The target was a toxin from Eggerthella sinensis, possibly a single domain of it: MAEIKVHPRVHRRHPEIDDEDVRSAWRNAIRFVLRQLNEKDHYLVIGQGASGRVIEIVAAREDNGSVLVFHAMTPPSKKTLKELGFIRR

The starting design was an 87-residue minibinder: NEDEELRREALRIVREMQREVARRVKGESGRIAAQFMKFLKGILLQILRDPDLDLREKRRRAKRQLRQMREYVRRAVEEEEEEEEEQ

The site on the target combined strand residues (Ile30, Arg53, Val54), a helix (Lys78, Leu81, Lys82) and loops carrying Pro75, Pro76, Phe86, Ile87 and Arg88. It thus offered a hydrophobic patch bordered by positive charges. The binder met it with its second helix, through Glu28, Ser29, Ile32, Gln35, Phe36 and Phe39, and its third, through Gln68, Glu71, Tyr72, Arg75 and Glu83.

All structures and binding outcomes here were computed, and none was measured. Each trial edited the template, meaning the best design up to that point.

## Trial 1: position 40

With leucine 40 changed to phenylalanine, predicted binding worsened. Leu40, on the binder's second helix, had only grazed the target's Val54. The variant could not be placed on the target with confidence, so its contacts were unknown. A rigid aromatic ring may have needed more room than this spot allowed. The template kept its leucine.

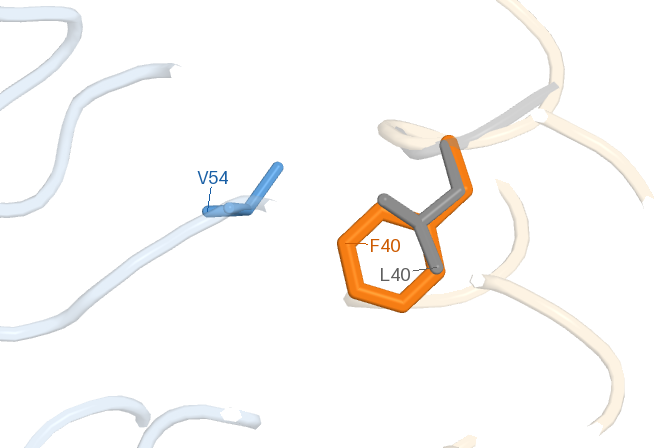
Leucine 40 to phenylalanine near the target's Val54, with the variant overlaid on the template's pose, the old side chain gray, the new one orange and target residues blue. These views use one predicted model apiece and draw its polar contacts as dashes; the text counts only contacts that most of the models share.

## Trial 2: positions 43 and 72

Against the template, isoleucine 43 to valine with tyrosine 72 to tryptophan likely lost on binding by a wide margin. Ile43 had lightly brushed the target's Gln48 and Val54, while Tyr72, on the third helix, had rested against Pro75 and Leu81. No reliable complex emerged. The larger indole may have fitted poorly where the tyrosine lay, but the shortened side chain at 43 could also have contributed. Neither edit was kept.

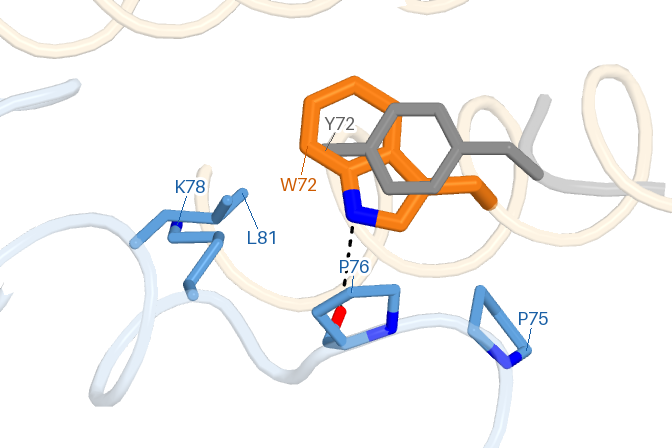
Tyrosine 72 to tryptophan, with the target's Pro75, Pro76, Lys78 and Leu81.

## Trial 3: position 31

As a result of arginine 31 to glutamate, predicted affinity toward the target was gained. Arg31, on the second helix, had made only a glancing contact with the target's Phe86, and Glu31 touched Phe86 and Ile87 just as lightly, so the contacts explained little. Charge was a plausible cause: this stretch of the target continued into Arg88 and Arg89, which would tend to repel an arginine and attract a glutamate even without a salt bridge. Glu31 entered the template.

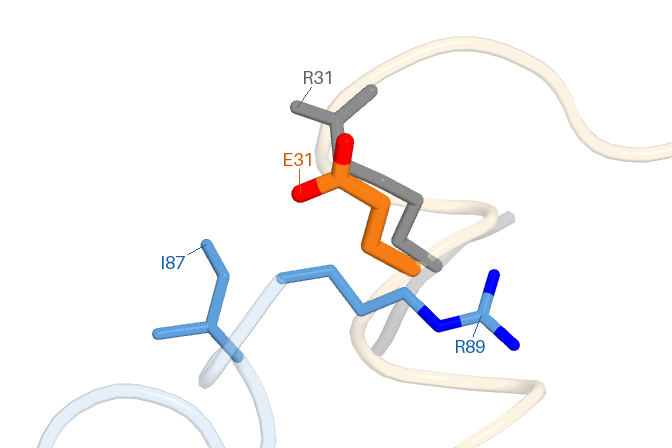
Arginine 31 to glutamate, with the target's Ile87 and Arg89.

## Trial 4: positions 28 and 68

Modelled binding worsened sharply with glutamate 28 to phenylalanine and glutamine 68 to histidine. Glu28 had formed a salt bridge with the target's Lys82 and leaned on Ile87. Gln68 had lain against Arg53 and hydrogen-bonded to the backbone of Gly52 and Val54. The variant's position on the target was uncertain. Phenylalanine could not supply the salt bridge, and histidine may not have reproduced the hydrogen bonds, but the two effects could not be separated. The template was unchanged.

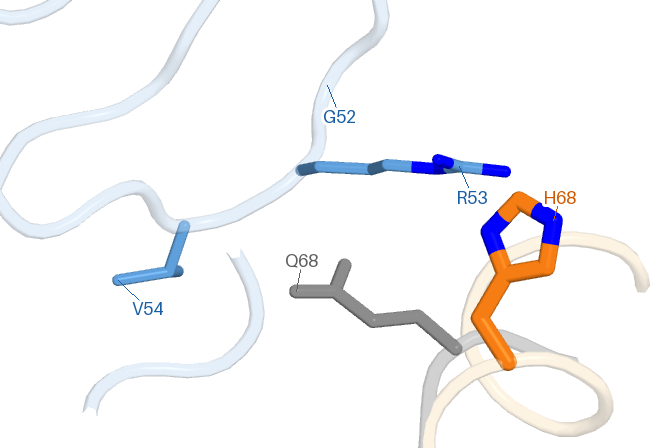
Glutamine 68 to histidine, overlaid on the template's pose, with the target's Gly52, Arg53 and Val54.

## Trial 5: position 28

Glutamate 28 to tryptophan likely lost heavily to the template on binding. No dependable pose was found, and this time the loss belonged to position 28 alone. Tryptophan offered plenty of surface for the target's Ile87 but no negative charge for Lys82. The missing salt bridge was a reasonable explanation, although the ring's bulk might also have mattered. Glu28 stayed.

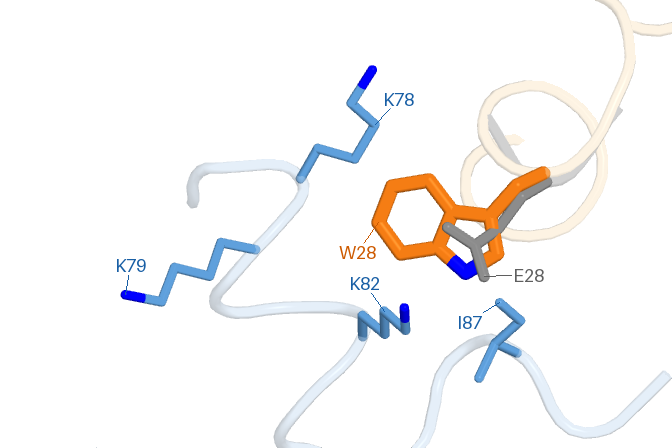
Glutamate 28 to tryptophan, superposed on the template's pose, with the target's Lys78, Lys79, Lys82 and Ile87.

## Trial 6: positions 29 and 64

After serine 29 to tyrosine and arginine 64 to asparagine, much of the predicted affinity was lost. Ser29 had hydrogen-bonded to the target's Lys78, and Arg64, on the third helix, had just reached Ser51 and Gly52. The model could not settle on a binding arrangement. Tyrosine retained a hydroxyl but held it much farther from the helix, which may have spoiled the bond to Lys78, and asparagine had less reach than arginine. Either could have been responsible, and both were dropped.

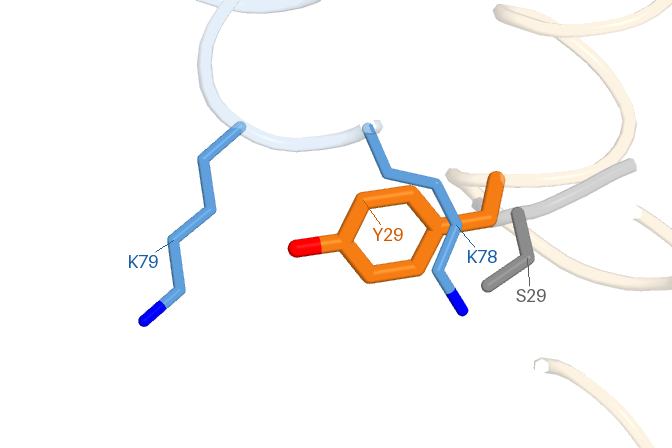
Serine 29 to tyrosine, with the target's Lys78 and Lys79.

## Trial 7: position 36

With phenylalanine 36 changed to tryptophan, computed binding became far worse. Phe36 had sat in the middle of the hydrophobic patch, among the target's Val54, Pro76, Leu81 and Phe86. The variant yielded no trustworthy complex. Since tryptophan is also aromatic and largely nonpolar, the result suggested a problem of shape, with too little room for a fused double ring. The template retained Phe36.

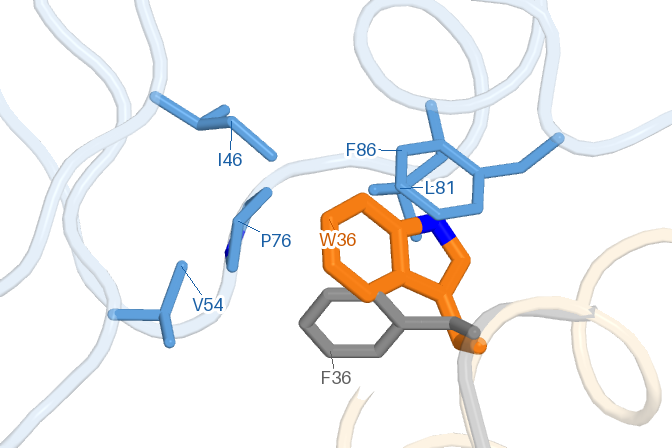
Phenylalanine 36 to tryptophan, set on the template's pose, with the target's Ile46, Val54, Pro76, Leu81 and Phe86.

## Trial 8: positions 35 and 86

Against the template, glutamine 35 to asparagine with glutamate 86 to alanine likely won on binding. Gln35 had rested on the target's Phe86. Asn35 preserved that contact and added a hydrogen bond to the same residue's backbone, perhaps because its shorter side chain put the amide at a better distance. The binder's nearby Glu31 also settled against Ile87 and hydrogen-bonded to the backbone of Arg88.

The binder's own residue 86, near its C-terminus, had no lasting contact with the target as either glutamate or alanine. The contacts therefore pointed toward Asn35, though no variant tested it alone. Both edits were carried forward.

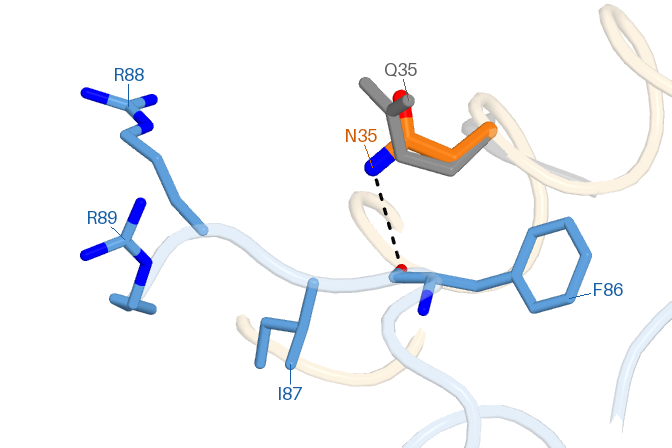
Glutamine 35 to asparagine, with the target's Phe86, Ile87, Arg88 and Arg89.

## Trial 9: position 28

Glutamate 28 to leucine brought a large loss of predicted affinity, and the binder's placement became unreliable. Leucine is close to glutamate in size and could in principle have covered the target's Ile87, but it could not pair with Lys82. Together with the tryptophan result, this suggested that the missing charge mattered more than added bulk. The edit was discarded.

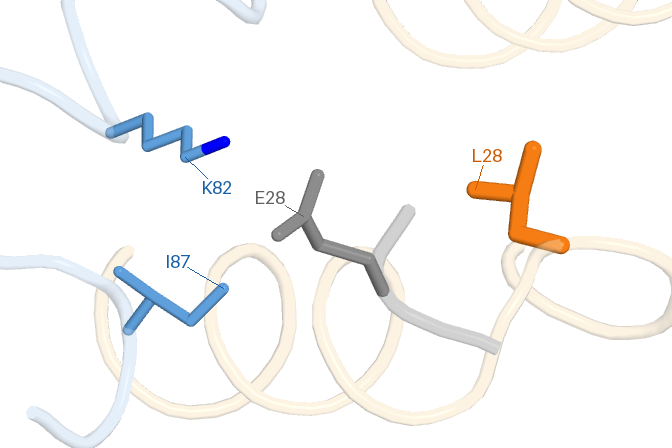
Glutamate 28 to leucine, overlaid on the template's pose, with the target's Lys82 and Ile87.

## Trial 10: positions 29 and 31

Predicted binding deteriorated greatly with serine 29 to glutamine and glutamate 31 to tyrosine. In the template, Ser29 bonded to the target's Lys78, while Glu31 lay on Ile87 and bonded to the backbone of Arg88. The variant had no well-defined pose. Glutamine may have been too long to stand in for serine, and tyrosine removed a negative charge beside a basic loop. Their separate costs were unknown, and neither was adopted.

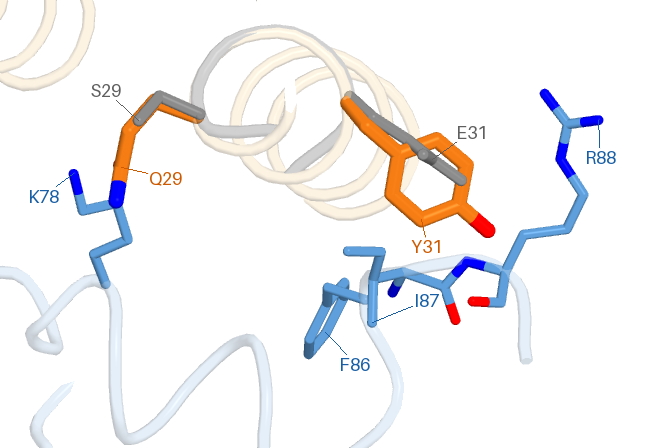
Serine 29 to glutamine and glutamate 31 to tyrosine, superposed on the template's pose, with the target's Lys78, Phe86, Ile87 and Arg88.

## Trial 11: position 36

Phenylalanine 36 to alanine likely fell far behind the template on binding. No credible complex was obtained. A methyl group would have left most of the space among the target's Val54, Pro76, Leu81 and Phe86 empty. With both a larger and a smaller residue faring badly, this pocket appeared to need a close match in size. Phe36 remained.

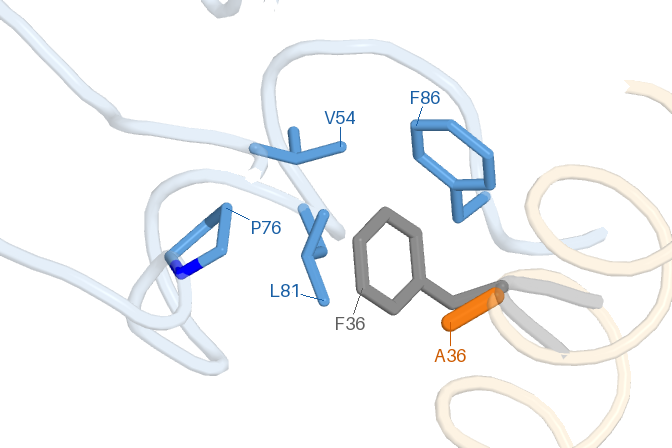
Phenylalanine 36 to alanine, set on the template's pose, with the target's Val54, Pro76, Leu81 and Phe86.

## Trial 12: positions 28 and 68

As a result of glutamate 28 to valine and glutamine 68 to glutamate, modelled affinity dropped steeply. The variant could not be docked with any certainty. Valine gave up the salt bridge to the target's Lys82, like every earlier replacement at 28. Gln68 by now only leaned on Arg53, and a glutamate might have paired with that arginine, but any such benefit was hidden by the overall loss. The template stood.

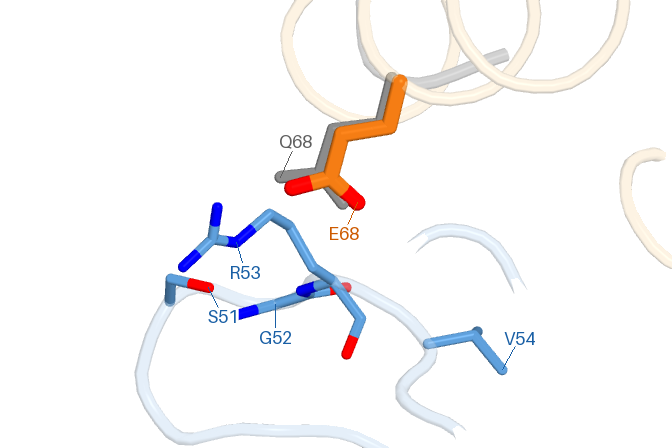
Glutamine 68 to glutamate, overlaid on the template's pose, with the target's Ser51, Gly52, Arg53 and Val54.

## Trial 13: position 39

With phenylalanine 39 changed to leucine, predicted binding improved. Phe39, a helical turn beyond Phe36, had contacted the target's Ile30, Val54 and Phe86. Leu39 held on to Ile30 and Phe86 but no longer reached Val54, and the binder's Tyr72 lost touch with Leu81. These reduced contacts did not explain the gain. Possibly a smaller, more flexible hydrophobic side chain sat more comfortably here. Leu39 joined the template.

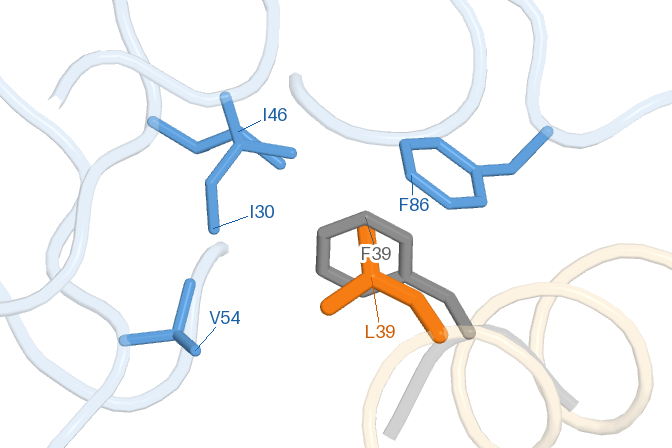
Phenylalanine 39 to leucine, with the target's Ile30, Ile46, Val54 and Phe86.

## Trial 14: positions 29 and 32

Against the template, serine 29 to glutamine with isoleucine 32 to methionine likely lost a great deal on binding. Ile32 had nestled among the target's Leu81, Phe86, Lys78 and Lys82, whose long side chains are nonpolar below their charged tips. The variant's pose was in doubt. Unbranched methionine may have filled that space less well, but the glutamine also put Ser29's hydrogen bond to Lys78 at risk. Both edits were rejected.

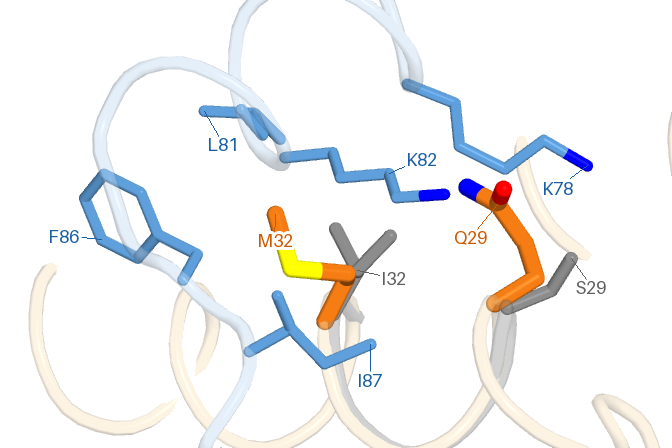
Isoleucine 32 to methionine and serine 29 to glutamine, superposed on the template's pose, with the target's Lys78, Leu81, Lys82, Phe86 and Ile87.

## Trial 15: position 32

Isoleucine 32 to glutamine cost much of the computed affinity and left the complex poorly determined. Made alone, this edit showed that position 32 was sensitive in itself. A polar amide would probably have been a poor partner for the target's Leu81 and Phe86, and glutamine, like methionine, lacks isoleucine's compact branched shape. Ile32 was retained.

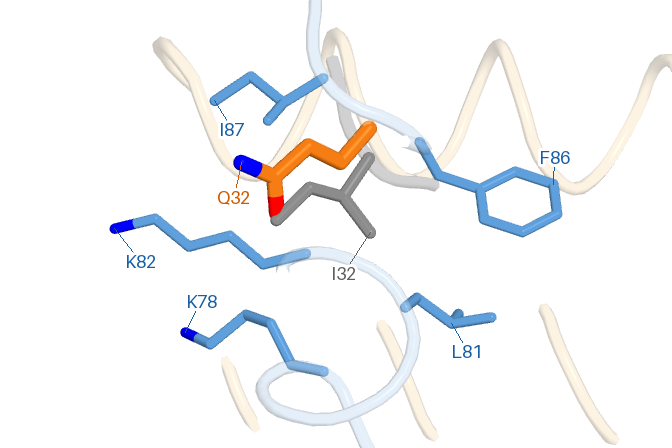
Isoleucine 32 to glutamine, set on the template's pose, with the target's Lys78, Leu81, Lys82, Phe86 and Ile87.

## Trial 16: positions 68 and 71

Modelled binding improved with glutamine 68 to phenylalanine and glutamate 71 to valine. Gln68 had touched only the target's Arg53, whereas Phe68 spread across Arg53, Val54 and Pro75. Glu71 no longer held its starting salt bridge to Arg53 or any other persistent contact, while Val71 rested on Pro75. Elsewhere on the binder, Tyr72 regained Leu81, and Arg75 hydrogen-bonded to the backbone of Pro75 and Pro76.

Nonpolar side chains around the target's proline ring seemed to seat the third helix more closely, although the credit could not be divided between the edits. Both were kept.

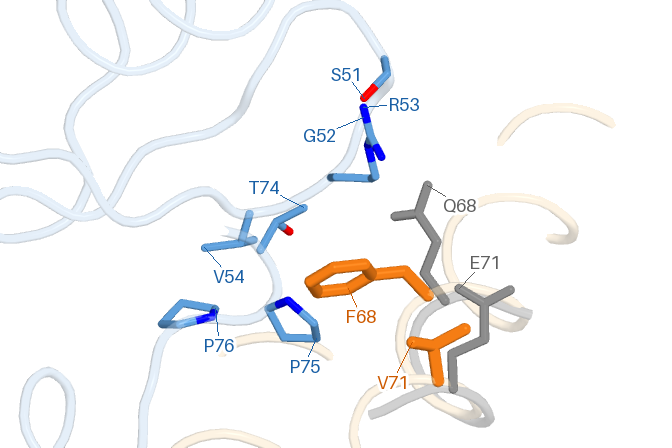
Glutamine 68 to phenylalanine and glutamate 71 to valine, with the target's Ser51, Gly52, Arg53, Val54, Thr74, Pro75 and Pro76.

## The resulting design

The design from trial 16 was the best overall. It carried Glu31, Asn35, Leu39, Phe68, Val71 and Ala86, was predicted to bind far better than the starting design, and had a confidently modelled interface.

Its sequence was: NEDEELRREALRIVREMQREVARRVKGESGEIAANFMKLLKGILLQILRDPDLDLREKRRRAKRQLRFMRVYVRRAVEEEEEEEEAQ

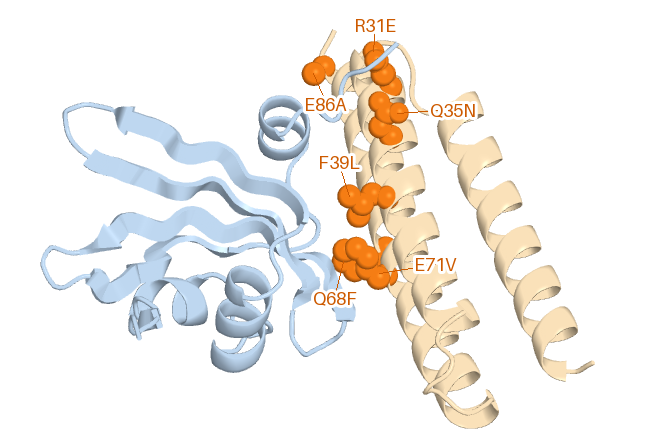
The whole final complex, with the target pale blue, the binder pale orange and side chains that differ from the start as orange spheres.

## What the target wanted

The predictions favored a closely fitted hydrophobic center on the binder's second helix: phenylalanine at 36 in the pocket of the target's Val54, Pro76, Leu81 and Phe86, isoleucine at 32 beside it, and leucine over phenylalanine at both 39 and 40. On the third helix, they favored an aromatic residue at 68 together with a small nonpolar one at 71, joining Tyr72 around the target's Pro75.

At the basic rim, they favored glutamate at 28 for the target's Lys82 and at 31 near Arg88. The binder's Asn35, Arg64 and Arg75 bonded to target backbone, and Ser29 and Glu83 held Lys78, though none of these was tested alone.

The predictions argued against hydrophobic replacements for Glu28, arginine at 31, a polar amide at 32, and a much larger or smaller residue at 36. Longer side chains at 29 and tryptophan at 72 were also suspect, but were tried only alongside other edits.